A site built from small side chains, exposed leucines and scattered charges poses a mixed chemical problem: a binder has to cover the nonpolar surface while accommodating the polar groups beside it. The site here lies mainly on the helices of a DUF4058 domain-containing protein from Gemmata, and its partner is a 69-residue minibinder. Every structure and binding outcome described is computed rather than measured.

Target sequence: MPLLDHFHGPIARRPWLSFHSRWASALSDDLNRRLPKEFVADAPMYLGSSVSADVAEYEQRNEHRAANSNGDEPTGAVALAIETYAPPATALSMPASFPTEIRVEVRDVSDDYKLLAVVELVSPSNKKEANERGQFAAKCLSYLGKGIGLVVVDIVTSRHWNLHNELVRLAEHDDKFLMPDDPWIYATAYRPVRRNKEDLIDLWTWPLAVGTALPAVPLALKGYGCVRLDLEATYAEACTRLRITE

Starting design: MDVLDYALKFDLDNKNEFKYFIRFLKRYPDQVTEEFLDKAAKKLSKIKDEEIADEFLKHLKSLSKKLKR

Folding the sequences together gives this model.
């Protein structure tokens, strides 16, 4: 199944968090078919300082349904049944910032669930502003500094940033490691290695395009070899499960 | 959360993560506040690698001088 545009046209009405979660699950299921029995892939959801990422998607979905219901039903009378109360003035207002983090993790069950590899599926929030892009780069560099294998997959067509190129610039690496033409949808694979007493990061990059098949990419397992990560098959599975078609 | 606050979560006793942390300090000077420097000083007190601790202290002293200007 070729890559669709999840942020424009008719399928953009589909909740991103639902697709994001389904694809992460499909990736972990597919990895578990190929991993040795000592390794396990899983797609946990990390609610950092935030529980509201799930709530925000739920509220947006409910607002969308309410708008549709308003077009089809007289809902104004129900809204007027709510008793009003004017709360006291408050001197306290907390910031409301609740990012959602879903990622695929590969762990060694036989070695205290040590983290071997991560697959990051980029969300629109990771590409929102310079601060969020910097946080994503910091997270990736922390994985790579620990020798953890990494794949980044970015199909977010609504925000025109390349987080790999941000990472390269923030880490002060040579410009030759930048992806040419600064594509805003792409996949990257990183393999931390030590060669000749030097710490290196092997790099593979794939510019992506709507209407083309997604690649299979290497997922490096810390202290071991690579496993095949099939982005096309897992993408197609996630689309099928959510009944998303061309 | 600021990028430098996130970077304080790095394992600074790991030389690769410490190198990245120092690069982030230079990249986000606007996030170097009095509050950040207090958090960084607490992090420094927990660093076990003496070479890293000495280098980190040099950076914090330099940043503290710049902040007072």
């Amino acid at each position: 199944m070729p890559l669709l545009d999840h942020f424009h046209g008719p399928i953009a009405r589909r909740p991103w968090l639902s697709f994001h979660s389904r694809w992460a699950s499909a990736l972990s299921d597919d990895l578990n078919r190929r991993l040795p029995k000592e390794f396990v892939a899983d797609a946990p959801m990390y609610l950092g300082s935030s529980v509201s990422a799930d709530v925000a998607e739920y509220e947006q979905r409910n607002e969308h349904r309410a708008a549709n219901s308003n077009g089809d039903e007289p809902t104004g009378a129900v809204a007027l049944a709510i008793e009003t109360y004017a709360p006291p003035a408050t001197a306290l207002s907390m910031p409301a910032s609740f990012p959602t983090e879903i990622r695929v993790e590969v762990r060694d069950v036989s070695d205290d669930y040590k983290l071997l590899a991560v697959v990051e599926l980029v969300s629109p929030s990771n590409k929102k502003e310079a601060n969020e892009r910097g946080q994503f780069a910091a997270k990736c560099l922390s994985y790579l500094g620990k020798g953890i294998g990494l794949v980044v997959v970015d199909i977010v067509t609504s925000r025109h940033w390349n987080l790999h190129n941000e990472l390269v610039r923030l880490a002060e690496h040579d410009d030759k490691f930048l992806m040419p033409d600064d594509p805003w949808i792409y996949a990257t694979a990183y393999r931390p290695v030590r060669r000749n007493k030097e710490d290196l990061i092997d790099l593979w990059t794939w510019p992506l395009a709507v209407g083309t098949a997604l690649p299979a990419v290497p997922l490096a397992l810390k202290g071991y070899g690579c496993v095949r990560l099939d982005l096309e098959a897992t993408y197609a599975e996630a689309c099928t499960r959510l009944r998303i078609t061309e | 959360m600021d990028v430098l606050d996130y970077a304080l979560k790095f394992d600074l006793d790991n030389k690769n993560e410490f190198k990245y942390f120092i690069r982030f300090l230079k990249r986000y000077p606007d996030q170097v506040t009095e509050e950040f420097l207090d958090k960084a000083a607490k992090k420094l007190s927990k660093i076990k690698d003496e070479e890293i601790a000495d280098e980190f202290l040099k950076h914090l002293k330099s940043l503290s001088k710049k902040l007072k200007r």

In the variant that changes binder phenylalanine 24 to tryptophan, predicted recognition of the target is far poorer than in the starting design. Phe24, in the binder's second helix, rests against target Ala138, Leu141 and Leu170. The mutant has no reliable modelled placement, and the larger indole ring may simply not fit there.

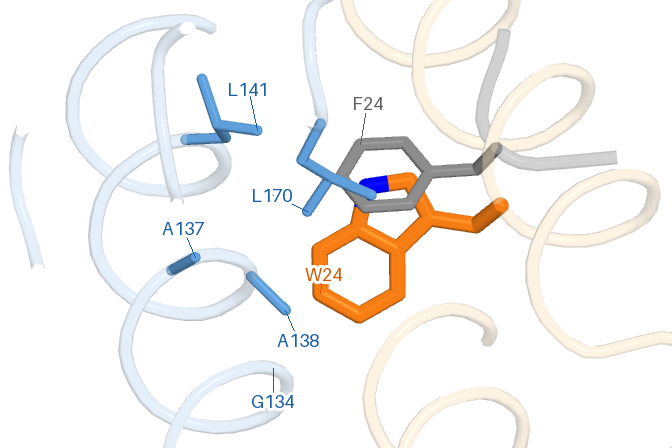
Phenylalanine 24 to tryptophan, with the old side chain in gray, the new one in orange and target residues, including Ala138, Leu141 and Leu170, in blue. Here and below, any dashes link polar atoms that lie close in one sampled model; only those that persist from model to model count as bonds in the text.

With glutamate 17 to arginine and arginine 27 to valine together, predicted binding suffers badly. On the binder's second helix, Glu17 hydrogen-bonds to target Ser142, lies over Gly145 and forms a salt bridge with Lys146, while binder Arg27 leans on target Leu170. The mutant cannot be placed with confidence. A positive charge beside Lys146 or reduced cover for Leu170 could be responsible, but neither is isolated.

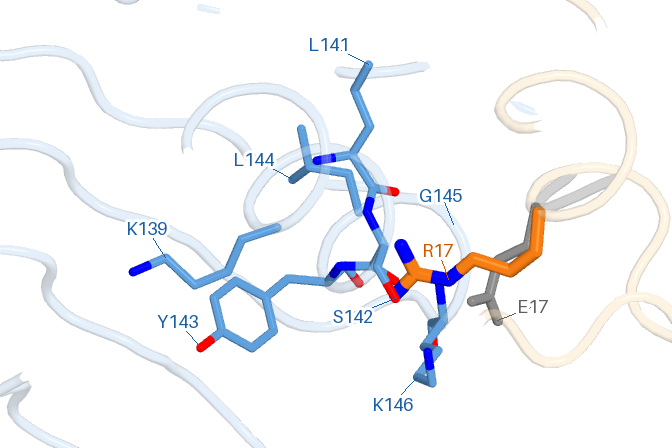
Glutamate 17 to arginine, laid onto the earlier design's pose, near target Ser142, Gly145 and Lys146.

For modelled binding to the target, glutamine 31 to threonine is strongly detrimental. Gln31 reaches from a binder loop to hydrogen-bond with target Asn131. Threonine is also polar but may be too short to span the gap, although the mutant's position is too uncertain to confirm this.

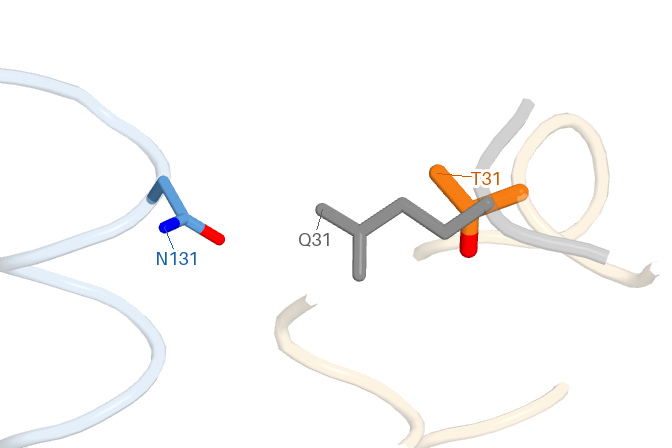
Glutamine 31 to threonine beside target Asn131.

On changing tyrosine 20 to methionine, predicted binding deteriorates versus the best design so far, which is still the starting one. Tyr20, in the binder's second helix, contacts target Leu141 and Ala171, and the mutant yields no dependable complex. Methionine is hydrophobic but flexible, which suggests that the shape of the ring matters here.

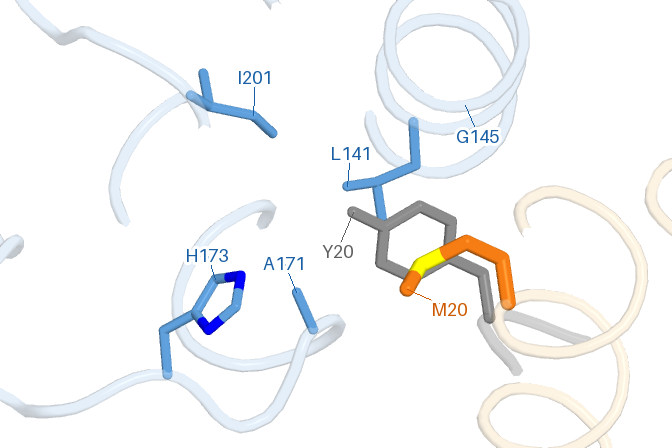
Tyrosine 20 to methionine among target Leu141, Gly145 and Ala171.

The expected affinity for asparagine 14 to valine shows a steep decline from the best design so far. Asn14, in a binder loop, hydrogen-bonds to the backbone of target Gly145. Valine's side chain cannot do this, and its branching may also distort the loop. Without a trustworthy model of the mutant, both explanations remain open.

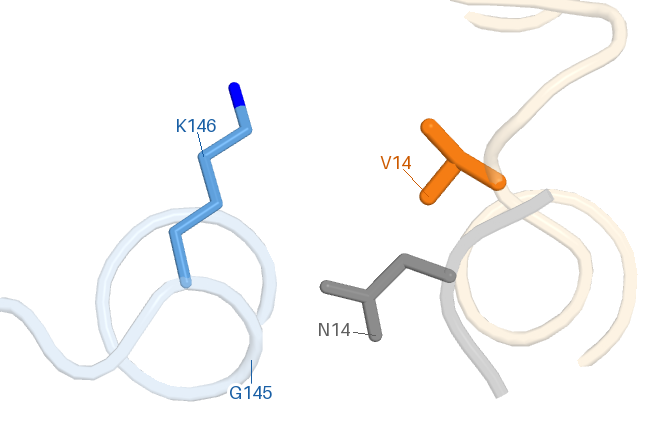
Asparagine 14 to valine next to target Gly145 and Lys146.

The computed outcome for tyrosine 6 to asparagine with tyrosine 20 to glutamate, against the best design so far, is a large loss. Tyr6, in the binder's first helix, lies against target Ala138 and Lys139, while Tyr20 covers target Leu141 and Ala171. No convincing bound arrangement emerges. Removing both rings and bringing a charge toward nonpolar surface are plausible costs, but their shares are unknown.

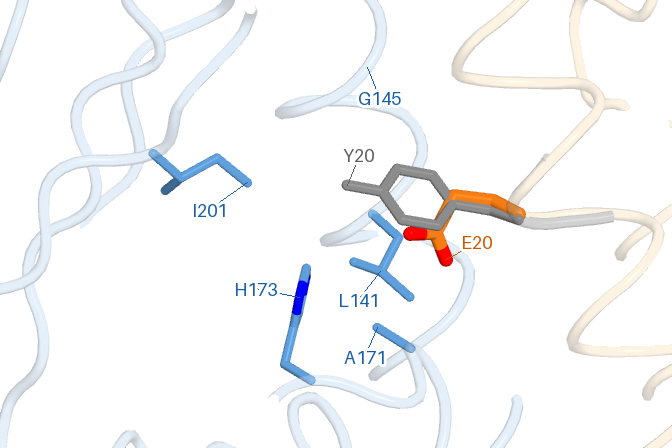
Tyrosine 20 to glutamate, superposed on the earlier design's pose, near target Leu141 and Ala171.

In the mutant combining valine 3 to serine with phenylalanine 24 to valine, predicted recognition stays about the same, and neither substitution is kept. In the binder's first helix, Ser3 retains valine's backbone hydrogen bond to target Asn131 and trades packing against Asn131 and Gly134 for further hydrogen bonds to Asn131 and Gln135. Binder Val24 keeps target Leu170 but no longer reaches Ala138 or Leu141. Elsewhere, binder Tyr20 gains target Gly145, and binder Tyr28 loses Leu170. The new polar contacts may offset the thinner packing, or both substitutions may be mild.

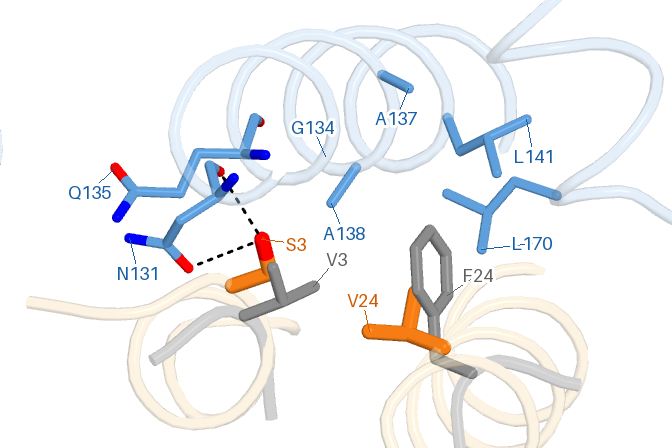
Valine 3 to serine and phenylalanine 24 to valine, with target Asn131, Gln135, Ala138, Leu141 and Leu170.

When asparagine 14 to leucine accompanies arginine 23 to asparagine, modelled binding suffers severely. Arg23, in the binder's second helix, touches target Ala171 and hydrogen-bonds to its backbone, and the shorter asparagine may not reach it. The mutant's placement is uncertain. A nonpolar residue at binder position 14 has already fared poorly alone, so Leu14 could account for the loss.

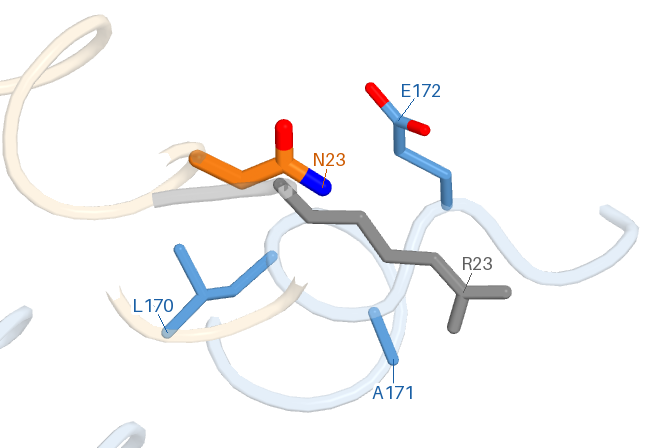
Arginine 23 to asparagine beside target Leu170, Ala171 and Glu172.

For binding to the target, tyrosine 28 to valine is predicted to be highly detrimental. Tyr28 extends from a binder loop onto target Leu170, and the mutant has no well-defined position on the target. That contact disappears at no net cost in the Ser3 and Val24 mutant, so it does not fully explain this result. The ring may also support the binder's own fold.

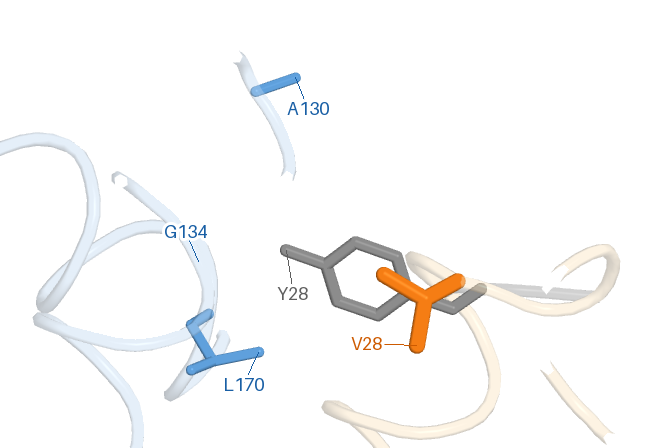
Tyrosine 28 to valine near target Ala130, Gly134 and Leu170.

With tyrosine 20 to histidine, computed binding deteriorates sharply versus the best design so far. Histidine keeps a ring facing target Leu141 and Ala171, but a smaller, more polar one, and no reliable complex results. Together with the milder loss for methionine, this suggests that the position needs both bulk and nonpolar surface.

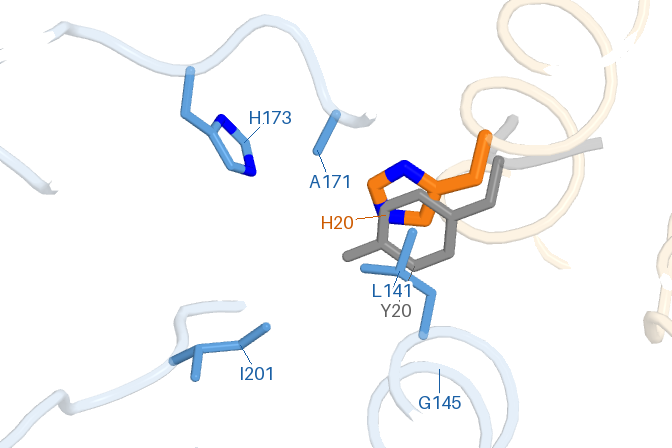
Tyrosine 20 to histidine among target Leu141, Ala171 and His173.

The predicted affinity for arginine 23 to leucine shows a large improvement, and this mutant becomes the best design so far. Binder Leu23 gives up arginine's hydrogen bond to the backbone of target Ala171, but still packs against that residue and now also meets Glu172. A compact, helix-friendly side chain probably covers this surface at less cost than a long, flexible, strongly hydrated one.

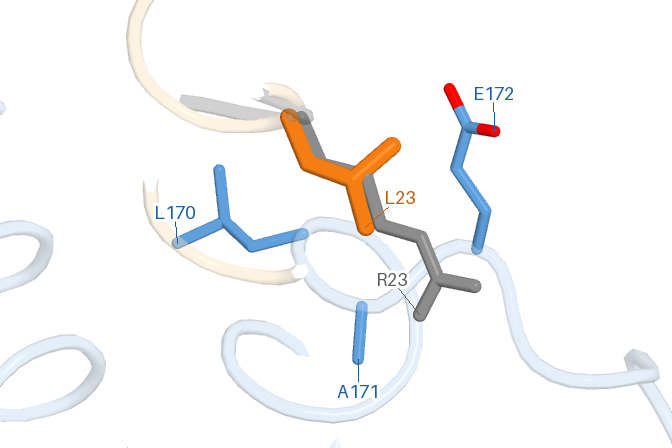
Arginine 23 to leucine alongside target Leu170, Ala171 and Glu172.

The modelled outcome for tyrosine 6 to histidine with asparagine 16 to valine, compared with the Leu23 design, is a loss. Binder His6 touches target Gln135 in place of Ala138 and Lys139. In the binder's second helix, Asn16 contacts target Gly145 and hydrogen-bonds to Asp199, whereas Val16 only rests against Asp199. Binder Phe10 gains target Leu141, but binder Val3 loses its backbone hydrogen bond to target Asn131. The lost hydrogen bonds and shifted ring may both contribute.

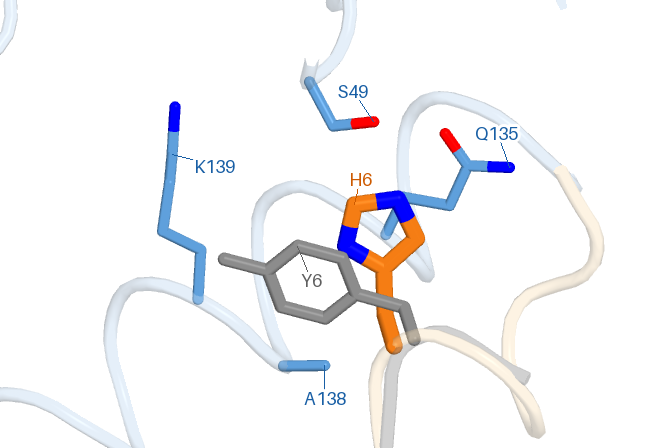
Tyrosine 6 to histidine near target Ser49, Gln135, Ala138 and Lys139.

In the mutant pairing valine 3 to lysine with asparagine 16 to tyrosine, predicted recognition is far poorer. Binder Val3 sits against target Asn131 and Gly134, and binder Asn16 against target Gly145. Glycine permits a close approach, so either larger replacement could crowd the interface, but the model is too uncertain to show which.

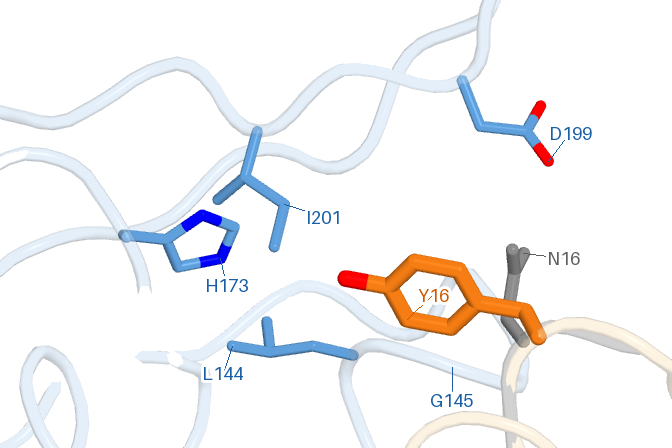
Asparagine 16 to tyrosine, overlaid on the earlier design's pose, near target Gly145, Asp199 and Ile201.

With aspartate 2 to serine and arginine 69 to glutamine, predicted binding improves, and both are carried forward with Leu23. Binder residue 2 only grazes target Asn131 and Gln135 before and after, and residue 69, at the binder's far end, makes no lasting target contact in either form. The contacts do not explain the gain, and neither substitution can be credited alone.

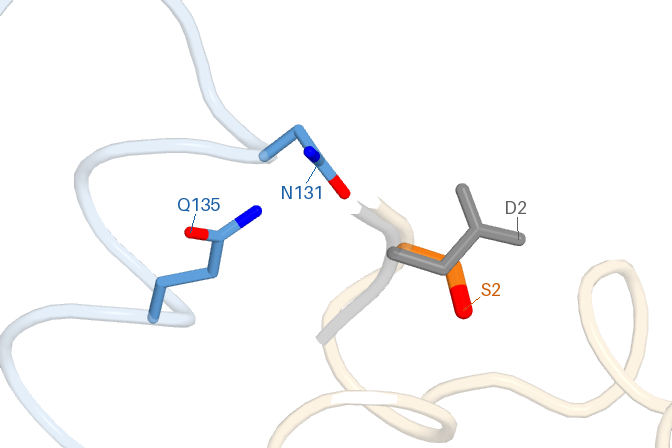
Aspartate 2 to serine beside target Asn131 and Gln135.

For expected binding to the target, glutamate 17 to isoleucine is strongly beneficial, and it is kept. Binder Ile17 still lies against target Ser142, Gly145 and Lys146, without glutamate's hydrogen bond or salt bridge. Binder Asp11 now pairs with Lys146, and binder Asn16 takes over from Asn14 in bonding to the Gly145 backbone, releasing target Asp199. Binder Tyr6 also loses target Ala138. A likely reading is that this spot suits nonpolar packing, provided that neighbours can satisfy the surrounding polar groups.

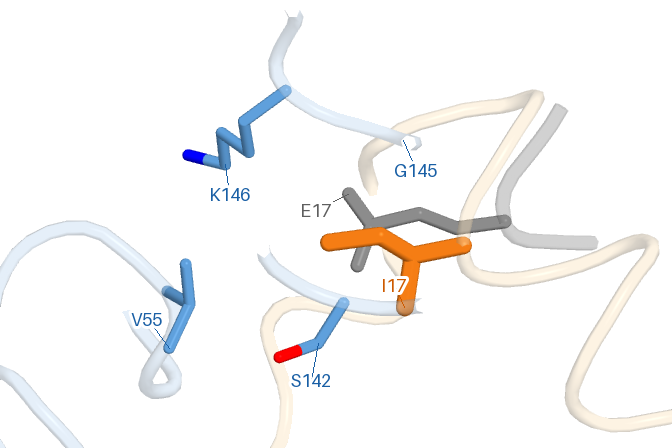
Glutamate 17 to isoleucine with target Val55, Ser142, Gly145 and Lys146.

The best design overall carries aspartate 2 to serine, glutamate 17 to isoleucine, arginine 23 to leucine and arginine 69 to glutamine. Its predicted binding ranks far above that of the start, and its interface is modelled with confidence.

Final design: MSVLDYALKFDLDNKNIFKYFILFLKRYPDQVTEEFLDKAAKKLSKIKDEEIADEFLKHLKSLSKKLKQ

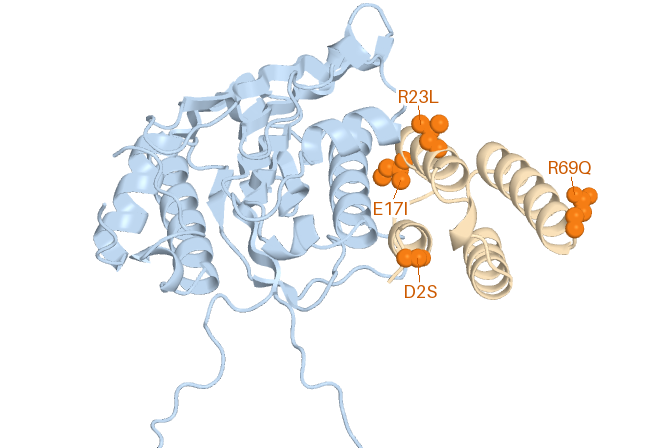
The whole final complex, with the target in pale blue, the binder in pale orange and the side chains that differ from the start as orange spheres.

The predictions favor a binder whose second helix presents a largely nonpolar face. The clearest gains come from isoleucine at position 17, over target Ser142, Gly145 and Lys146, and leucine at 23, against target Ala171 and Glu172. Tyrosine is the best residue tried at 20. Phenylalanine at 24 covers target Ala138, Leu141 and Leu170, though valine is tolerated there alongside serine at 3.

Around that face, they favor keeping binder Asn14, Tyr28 and Gln31, although Asn14 is varied only while it still bonds to the target. Paired substitutions give weaker support for a small residue at 3, tyrosine at 6 and asparagine at 16. In the final model, binder Tyr6, Lys9 and Phe10 also meet target Val51, while binder Asp11 and Lys26 form salt bridges with target Lys146 and Glu172, respectively.

The predictions disfavor tryptophan at binder position 24, methionine or histidine at 20, valine at 14 or 28, and threonine at 31. Arginine at 17, lysine at 3 and tyrosine at 16 are suspect, but appear only in combination with other substitutions. A modelled hydrogen bond or salt bridge is not sufficient reason to keep a charged residue on the second helix, since the largest predicted gains exchange such bonds for hydrophobic packing.